# Fitting a nanobody to a Bifidobacterium helix-turn-helix protein

The chemical problem at this site is that greasy and charged side chains sit close together. A binder has to cover hydrophobic patches on the target's helices without stranding the neighboring acids and bases away from water or a partner. The target is a helix-turn-helix domain-containing protein from Bifidobacterium, possibly just one domain of it, and the binder is a 118-residue nanobody. All structures and binding effects here are computed, and none has been measured.

Target sequence: MDTLTYSMTLAQMISRAIEQSGKTKQQVAQASGIPWTTFCRRLDHPEKSFLTIPEVISICDALGLNFIGVLSEVEQSVDGKQFKSEALAEGGE

Starting nanobody: QVQLQESGGGLVQAGGSLRLSCAASGTTYSISRTGWYRQAPGKERELVAGISVIGLTEYADSVKSRFTISRDNAKNTVYLQMNSLKPEDTAVYYCAAYAGLGERRWYWGQGTQVTVSS

Co-folded model of the target and the binder:
């Protein structure tokens, strides 16, 4: 398991979640209490600027997302699991 | 233990609509990826629609524009709105959801029958 891959995947997922919410990055940064320049560095340079647990929780709250659910989906993506093939391959257990 | 409960199936005339629900229980956090699958007699189970935790969606070509998947994270429930139903949509519809941290496995519901008559 690669920690840089987790950080980059998490940042990518958060960016997509912001797009899906219809809010701007600036609105989400403000709602989450993260300074704008820090927020941008987290999302634009996740290989160097790592999101902290409190930051992720605050962003999830701002977007109405469950923190554990987001981490679970990041884990699935990092492990190379795809939406279709995972469910059918496991056979419903 | 995570349990998924489907509801909303039934008999409907062609051109009609149904709304399926998949409610998750037995966990304190949102289910992650959730999908609706269907299996018609003599056919393999196939993905109909999927939704990520952040709301990104995927659809089988045969149901695009007619079916809409959505989720309510507060209720830990995923919905499938099925419009313009055709006889070939007749199948048992199953929901499946991934419960990540902890067990790291897919859970399946028992299925709900959808029958579309001519």
């Amino acid at each position: 398991m690669d920690t840089l891959t987790y950080s980059m995947t998490l940042a990518q997922m958060i960016s997509r979640a912001i797009e899906q919410s219809g809010k701007t990055k600036q609105q989400v940064a403000q709602a989450s209490g993260i300074p704008w320049t820090t927020f941008c560095r987290r999302l634009d340079h996740p290989e160097k600027s790592f999101l902290t647990i409190p930051e992720v929780i605050s962003i999830c709250d701002a977007l109405g997302l469950n923190f554990i659910g987001v981490l679970s989906e990041v884990e699935q993506s990092v492990d190379g699991k795809q939406f279709k093939s995972e469910a059918l391959a496991e056979g419903g257990e | 233990q995570v349990q998924l409960q489907e509801s909303g199936g039934g008999l409907v005339q062609a051109g009609g609509s149904l709304r399926l629900s998949c409610a998750a229980s037995g966990t304190t956090y949102s289910i992650s990826r959730t999908g609706w699958y269907r299996q018609a007699p003599g056919k393999e189970r196939e993905l109909v629609a999927g939704i990520s935790v952040i709301g990104l969606t995927e659809y089988a070509d045969s149901v695009k524009s007619r079916f809409t998947i959505s989720r309510d994270n507060a209720k830990n429930t995923v919905y499938l709105q099925m419009n313009s139903l055709k006889p070939e949509d007749t199948a048992v519809y199953y929901c499946a959801a991934y419960a990540g941290l902890g067990e790291r496995r897919w859970y399946w519901g028992q299925g709900t029958q959808v029958t579309v008559s001519s």

Numbering is sequential along each chain, not an antibody scheme. Mutations are always in the nanobody, and each trial is compared with the current lead, initially the starting design.

## Trial 1: R33N + L101G

In CDR1, R33 hydrogen-bonds to target Q76 and S77, rests against F83 and forms a salt bridge with E86. In CDR3, L101 touches target I68.

The pair is predicted to weaken binding, and no reliable pose emerges. Asparagine lacks arginine's reach and charge, while glycine has no side chain, so either loss could be responsible.

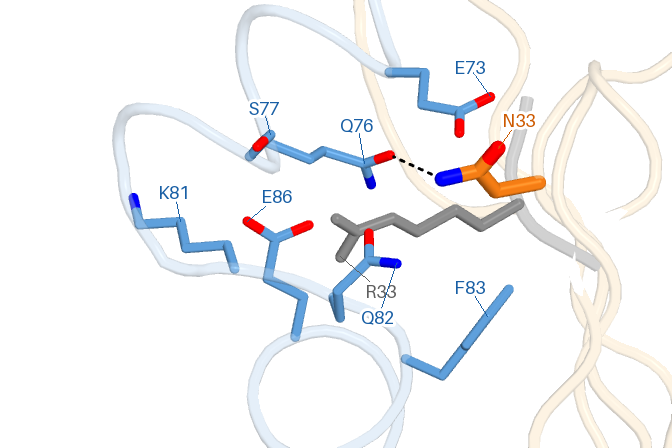
R33N near target Q76, F83 and E86, with the old side chain gray, the new one orange and target residues blue. Dashes in these pictures mark polar contacts in a single prediction; the text follows the consensus of the predictions, so the two can differ.

## Trial 2: L56Y + W106N

L56 in CDR2 lies against target R16 and Q20. W106 in CDR3 covers target E86, A87 and E90, with a backbone hydrogen bond to E90.

Predicted binding is weaker, and the placement becomes uncertain. Tyrosine may fit poorly, or asparagine may give up useful contact, but the two effects cannot be separated.

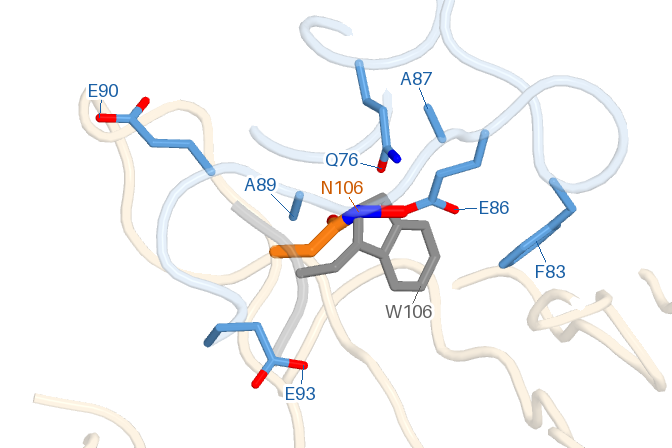
W106N beside target E86, A87 and E90.

## Trial 3: S52E + Y98V

S52 in CDR2 only grazes target E73, and Y98 in CDR3 leans on target Q76.

The modelled interface deteriorates, leaving no dependable pose. Plausibly the new glutamate repels E73, or valine is too short to reach Q76.

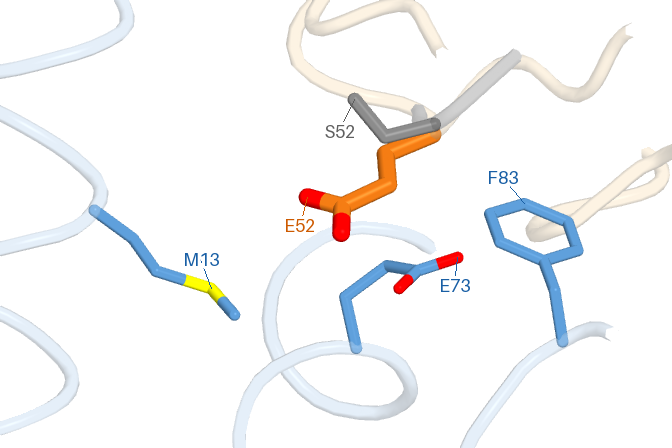
S52E with target M13, E73 and F83.

## Trial 4: S52L + W106F

Here the mutations replace the small serine beside target E73 and the tryptophan spanning target E86, A87 and E90.

This combination is predicted to strengthen binding and becomes the current lead. L52 contacts both E73 and F83 of the target, probably filling space that serine left open. F106 keeps only E86. Elsewhere, nanobody S32 and Y98 gain hydrogen bonds to target S72 and E86, respectively, while the R33 salt bridge and framework contacts with target L88 disappear.

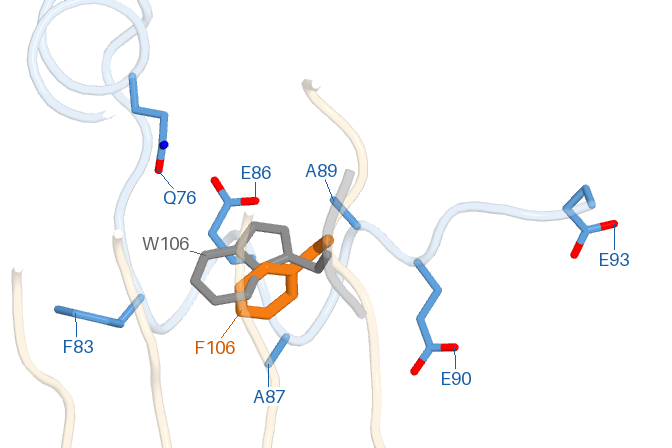
W106F among target F83, E86, A87 and E90.

## Trial 5: T34S + I54R

T34 in CDR1 brushes target F83. I54 in CDR2 nestles against M13, R16 and A17 on a target helix.

Predicted binding is much weaker, with no trustworthy pose. An arginine facing a largely nonpolar patch and another arginine is the likelier culprit, though this pair alone cannot establish that.

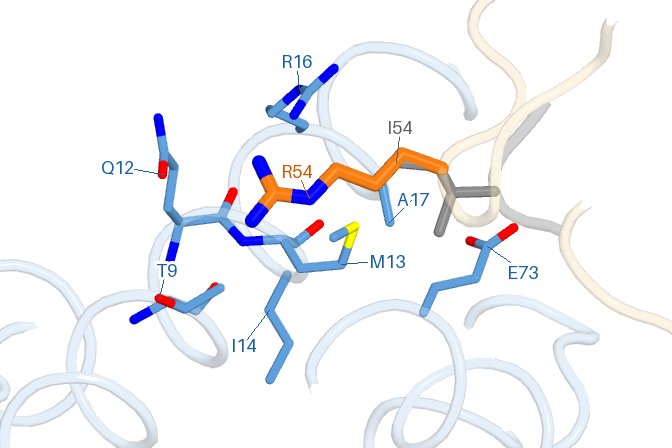
I54R, overlaid on the earlier design's pose, near target M13, R16 and A17.

## Trial 6: L52T + R104K

L52 touches target E73 and F83. In the current lead, R104 of CDR3 has no lasting target contact.

The modelled interface deteriorates. T52 still meets E73 but misses F83, and K104 finds no steady partner either. Lost hydrophobic cover on F83 is a reasonable explanation, although framework contacts also shift and nanobody L56 loses target R16.

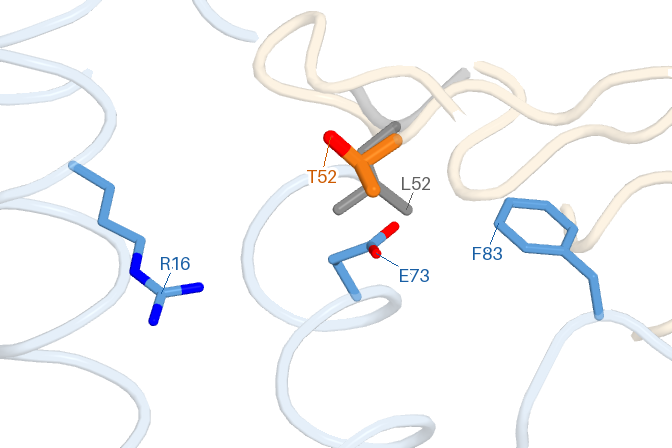
L52T with target R16, E73 and F83.

## Trial 7: Y29S + F106W

Y29 in CDR1 rests on target I68, and F106 on target E86.

Predicted binding is essentially unchanged, so the current lead stays. S29 makes a backbone-to-backbone hydrogen bond with target G69. W106 spreads over target F83, E86, A87 and E90, but the hydrogen bonds from nanobody S32 to Q76 and V53 to E73 go. Gains and losses may cancel, or neither position may matter much.

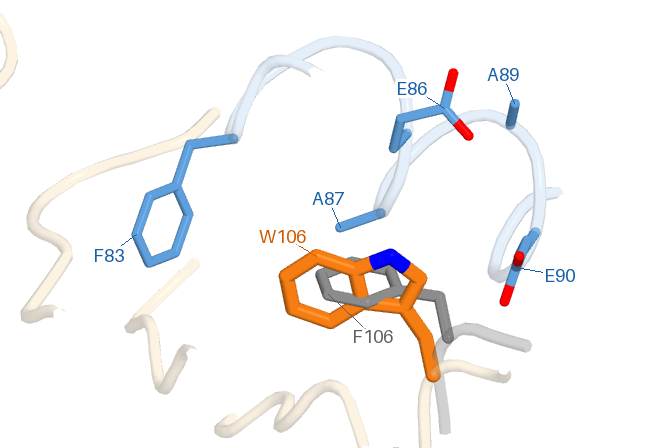
F106W beside target F83, E86, A87 and E90.

## Trial 8: I54R

This time only the isoleucine against target M13, R16 and A17 changes.

The mutation is predicted to weaken binding sharply, and the nanobody has no convincing placement. T34S is therefore not needed to explain trial 5. Burying a long, positive side chain next to R16 is probably costly.

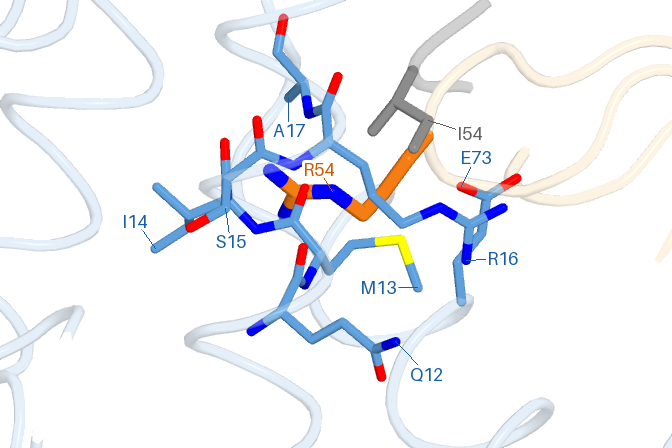
I54R, laid onto the earlier design's pose, facing target M13, R16 and A17.

## Trial 9: L52S

The leucine touching target E73 and F83 reverts to serine, with F106 still in place.

Predicted binding is weaker. S52 makes only glancing contact with E73, and nanobody S32 loses its hydrogen bond to target S72. This isolates a benefit from leucine. Since both serine and threonine miss F83, reaching that ring looks like the reason.

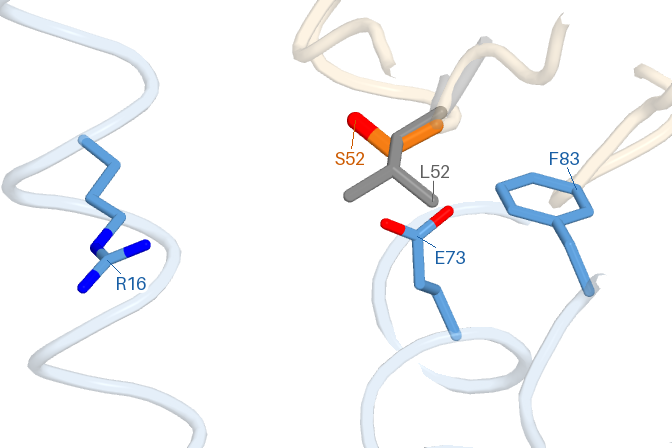
L52S near target R16, E73 and F83.

## Trial 10: R33H + G100T

R33 now lies along target Q76 and F83, with backbone-involving hydrogen bonds to E73 and K81. G100 in CDR3 hydrogen-bonds through its backbone to target S72.

The modelled interface deteriorates severely, and no pose is well supported. Histidine cannot match arginine's reach, and threonine could crowd the helix where glycine approaches closely. Either could be enough.

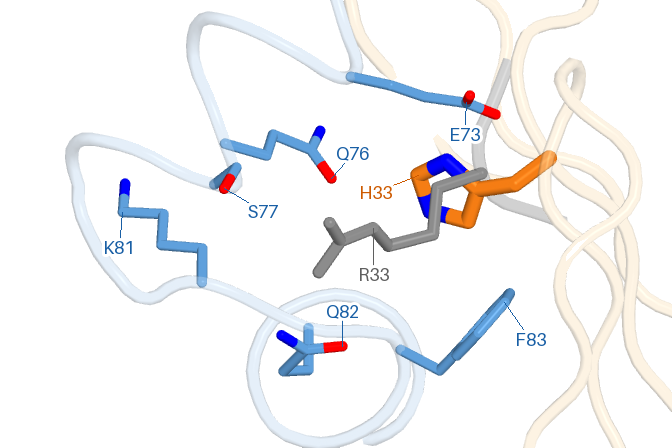
R33H among target E73, Q76, K81 and F83.

## Trial 11: G55E + L101M

G55 in CDR2 is only just in contact with target Q20. L101 sits against target L71 and S72 in the current lead.

Together these are predicted to weaken binding greatly, and the pose is unresolved. Glutamate may strain a turn suited to glycine, or flexible methionine may fit less snugly than leucine.

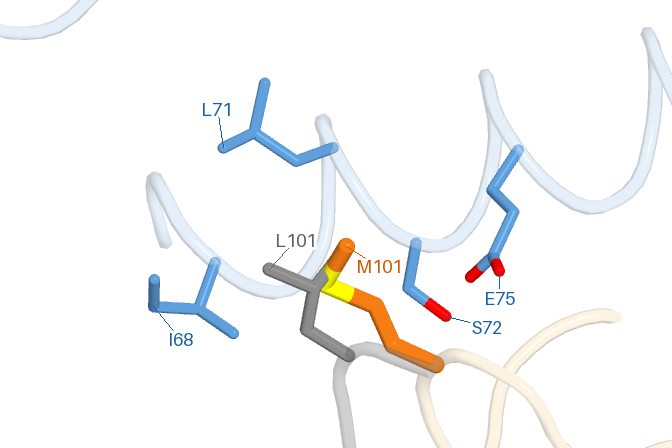
L101M beside target I68, L71 and S72.

## Trial 12: S32R

S32 in CDR1 hydrogen-bonds to target S72 and Q76 and touches E73.

Predicted binding is far weaker, without a credible pose. Nearby E73 might seem to invite a positive charge, but serine sits right against the helix, where arginine probably has no room.

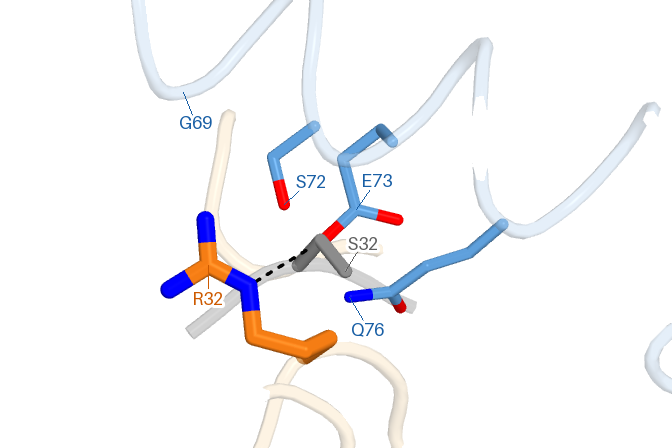
S32R with target G69, S72, E73 and Q76.

## Trial 13: L101G

The leucine against target L71 and S72 is now the only residue changed.

The modelled interface deteriorates badly, and the nanobody cannot be placed with confidence. Glycine removes a hydrophobic contact and likely loosens CDR3. It may have contributed in trial 1 too, although that background differed.

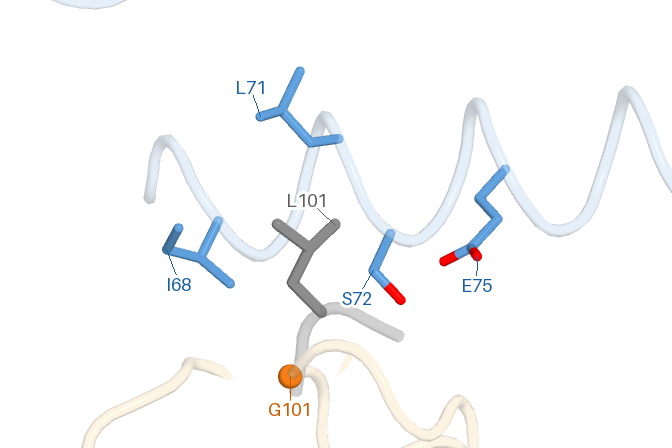
L101G, superposed on the earlier design's pose, near target I68, L71 and S72.

## Trial 14: I54L

An isomer replaces the isoleucine that meets target M13, R16 and A17.

Predicted binding is much weaker, and no clear pose remains. Leucine is just as greasy and about as large, so charge cannot explain every result here. Taken with I54R, this suggests that the site needs isoleucine's shape, branched close to the backbone.

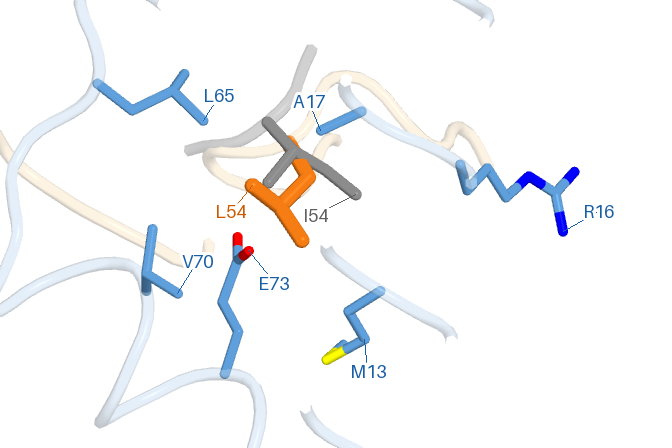
I54L among target M13, R16, A17 and V70.

## Trial 15: S30K + L101R

S30 in CDR1 touches target loop residue N66, while L101 contacts target L71 and S72.

The pair is predicted to weaken binding severely, leaving the arrangement in doubt. Arginine seems a poor substitute at a hydrophobic contact, consistent with the other variants at 101, but lysine could also crowd N66.

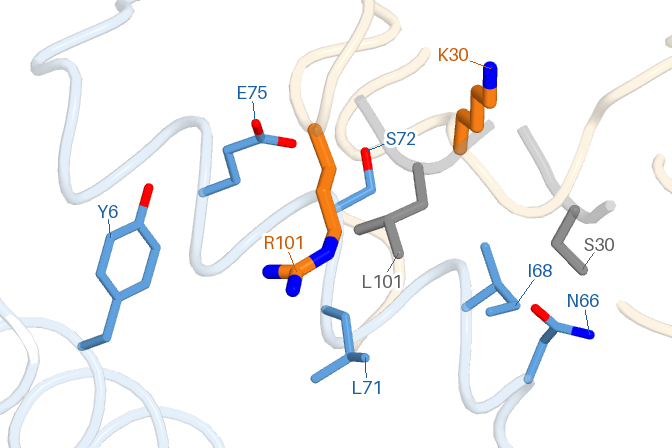
L101R and S30K, overlaid on the earlier design's pose, with target N66, I68, L71 and S72.

## Trial 16: R33W + R105Y

R33 reaches target E73, Q76, K81 and F83. R105 in CDR3 merely skims target G91 and G92.

The modelled interface deteriorates sharply, with no reliable placement. A rigid tryptophan probably cannot reproduce arginine's mix of reach and hydrogen bonding. Still, R33 is never changed alone, so its importance remains an inference.

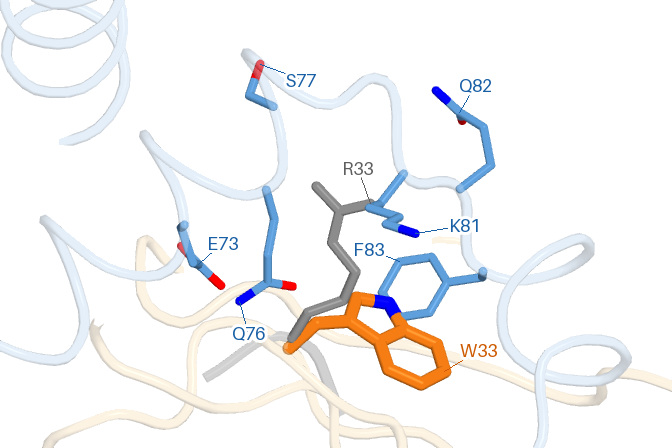
R33W beside target Q76, K81 and F83.

## Trial 17: R104H

R104 has no persistent partner on the target.

Predicted binding is stronger, and this variant becomes the current lead. H104 makes only faint contact with target G92 and E93, which hardly explains the gain. The effect may be indirect: nanobody R33 regains its salt bridge with target E86 and reaches Q82, while framework Y37 also meets E86.

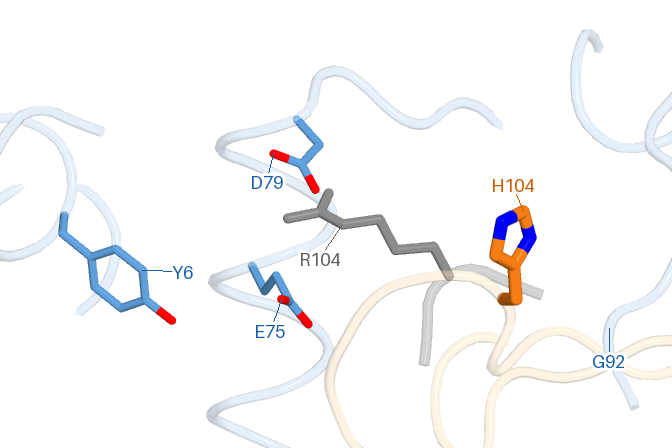
R104H with target Y6, E75, D79 and G92.

## Trial 18: G50L + G102N

G50 in CDR2 lightly touches target F83, and the backbone of G102 in CDR3 hydrogen-bonds to target E75.

These mutations are predicted to weaken binding greatly, and no pose stands out. Leucine may intrude on the space F83 occupies, or asparagine may distort the loop. Neither is tested alone.

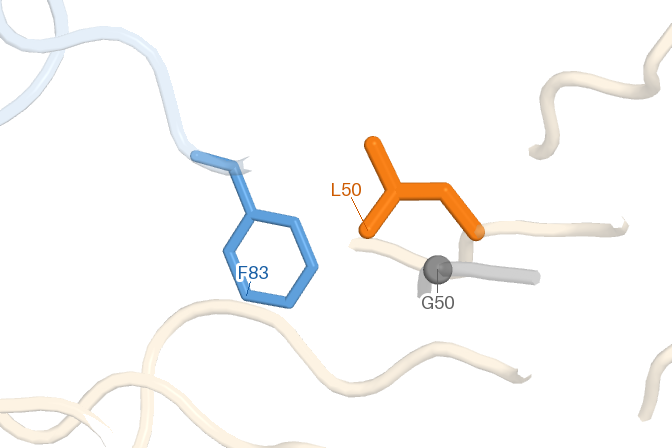
G50L next to target F83.

## Trial 19: L56E + F106H

L56 lies against target R16 and Q20. F106 now touches target E86 and A89 and shares a backbone hydrogen bond with G92.

The modelled interface improves, and both mutations are kept. E56 preserves leucine's contacts and adds a salt bridge with R16, while H106 only brushes E86. Framework R45 and W108 gain contacts with the target's tail, though nanobody S32, G55 and Y98 lose hydrogen bonds. The new charge pair is the likeliest benefit, but it is not isolated from F106H.

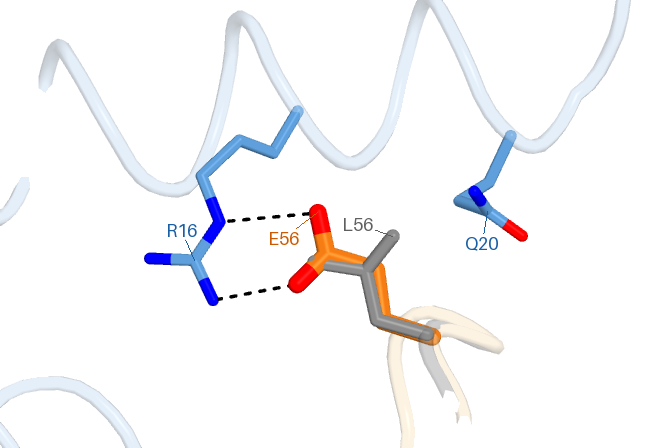
L56E facing target R16 and Q20.

## What this target wants from a binder

The best design overall carries S52L + L56E + R104H + W106H. Its predicted binding is far stronger than that of the starting nanobody, and its interface is modelled with confidence.

Final nanobody: QVQLQESGGGLVQAGGSLRLSCAASGTTYSISRTGWYRQAPGKERELVAGILVIGETEYADSVKSRFTISRDNAKNTVYLQMNSLKPEDTAVYYCAAYAGLGEHRHYWGQGTQVTVSS

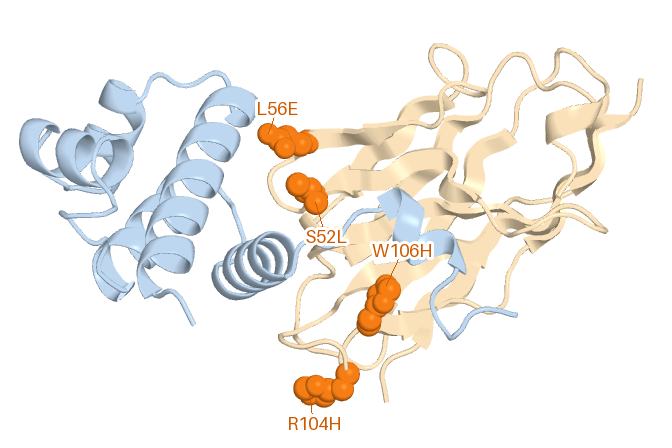
The whole final complex, with the target pale blue, the nanobody pale orange and side chains that differ from the start as orange spheres.

The predictions favor well-fitted hydrophobic side chains at three nanobody positions, each supported by a single mutation. Position 54 needs isoleucine against target M13, R16 and A17. Position 52 prefers a leucine that reaches F83, and position 101 benefits from leucine against I68, L71 and S72.

Around these, the predictions favor a small residue at 32 and histidine over arginine at 104. With less direct evidence, they support arginine at 33 for target E86 and the K81 backbone, and glutamate at 56 for target R16. Glycines at 100 and 102, whose backbones bond to target S72 and E75, look worth keeping. Position 106 appears more forgiving, since leads carry tryptophan, phenylalanine or histidine there.

The main things to avoid are bulk where the nanobody hugs a helix, trimming the leucines at 52 and 101, and assuming that a similar hydrophobic residue will do at 54. In these models, added charge seems to suit a spot with both room and an opposite charge to meet it.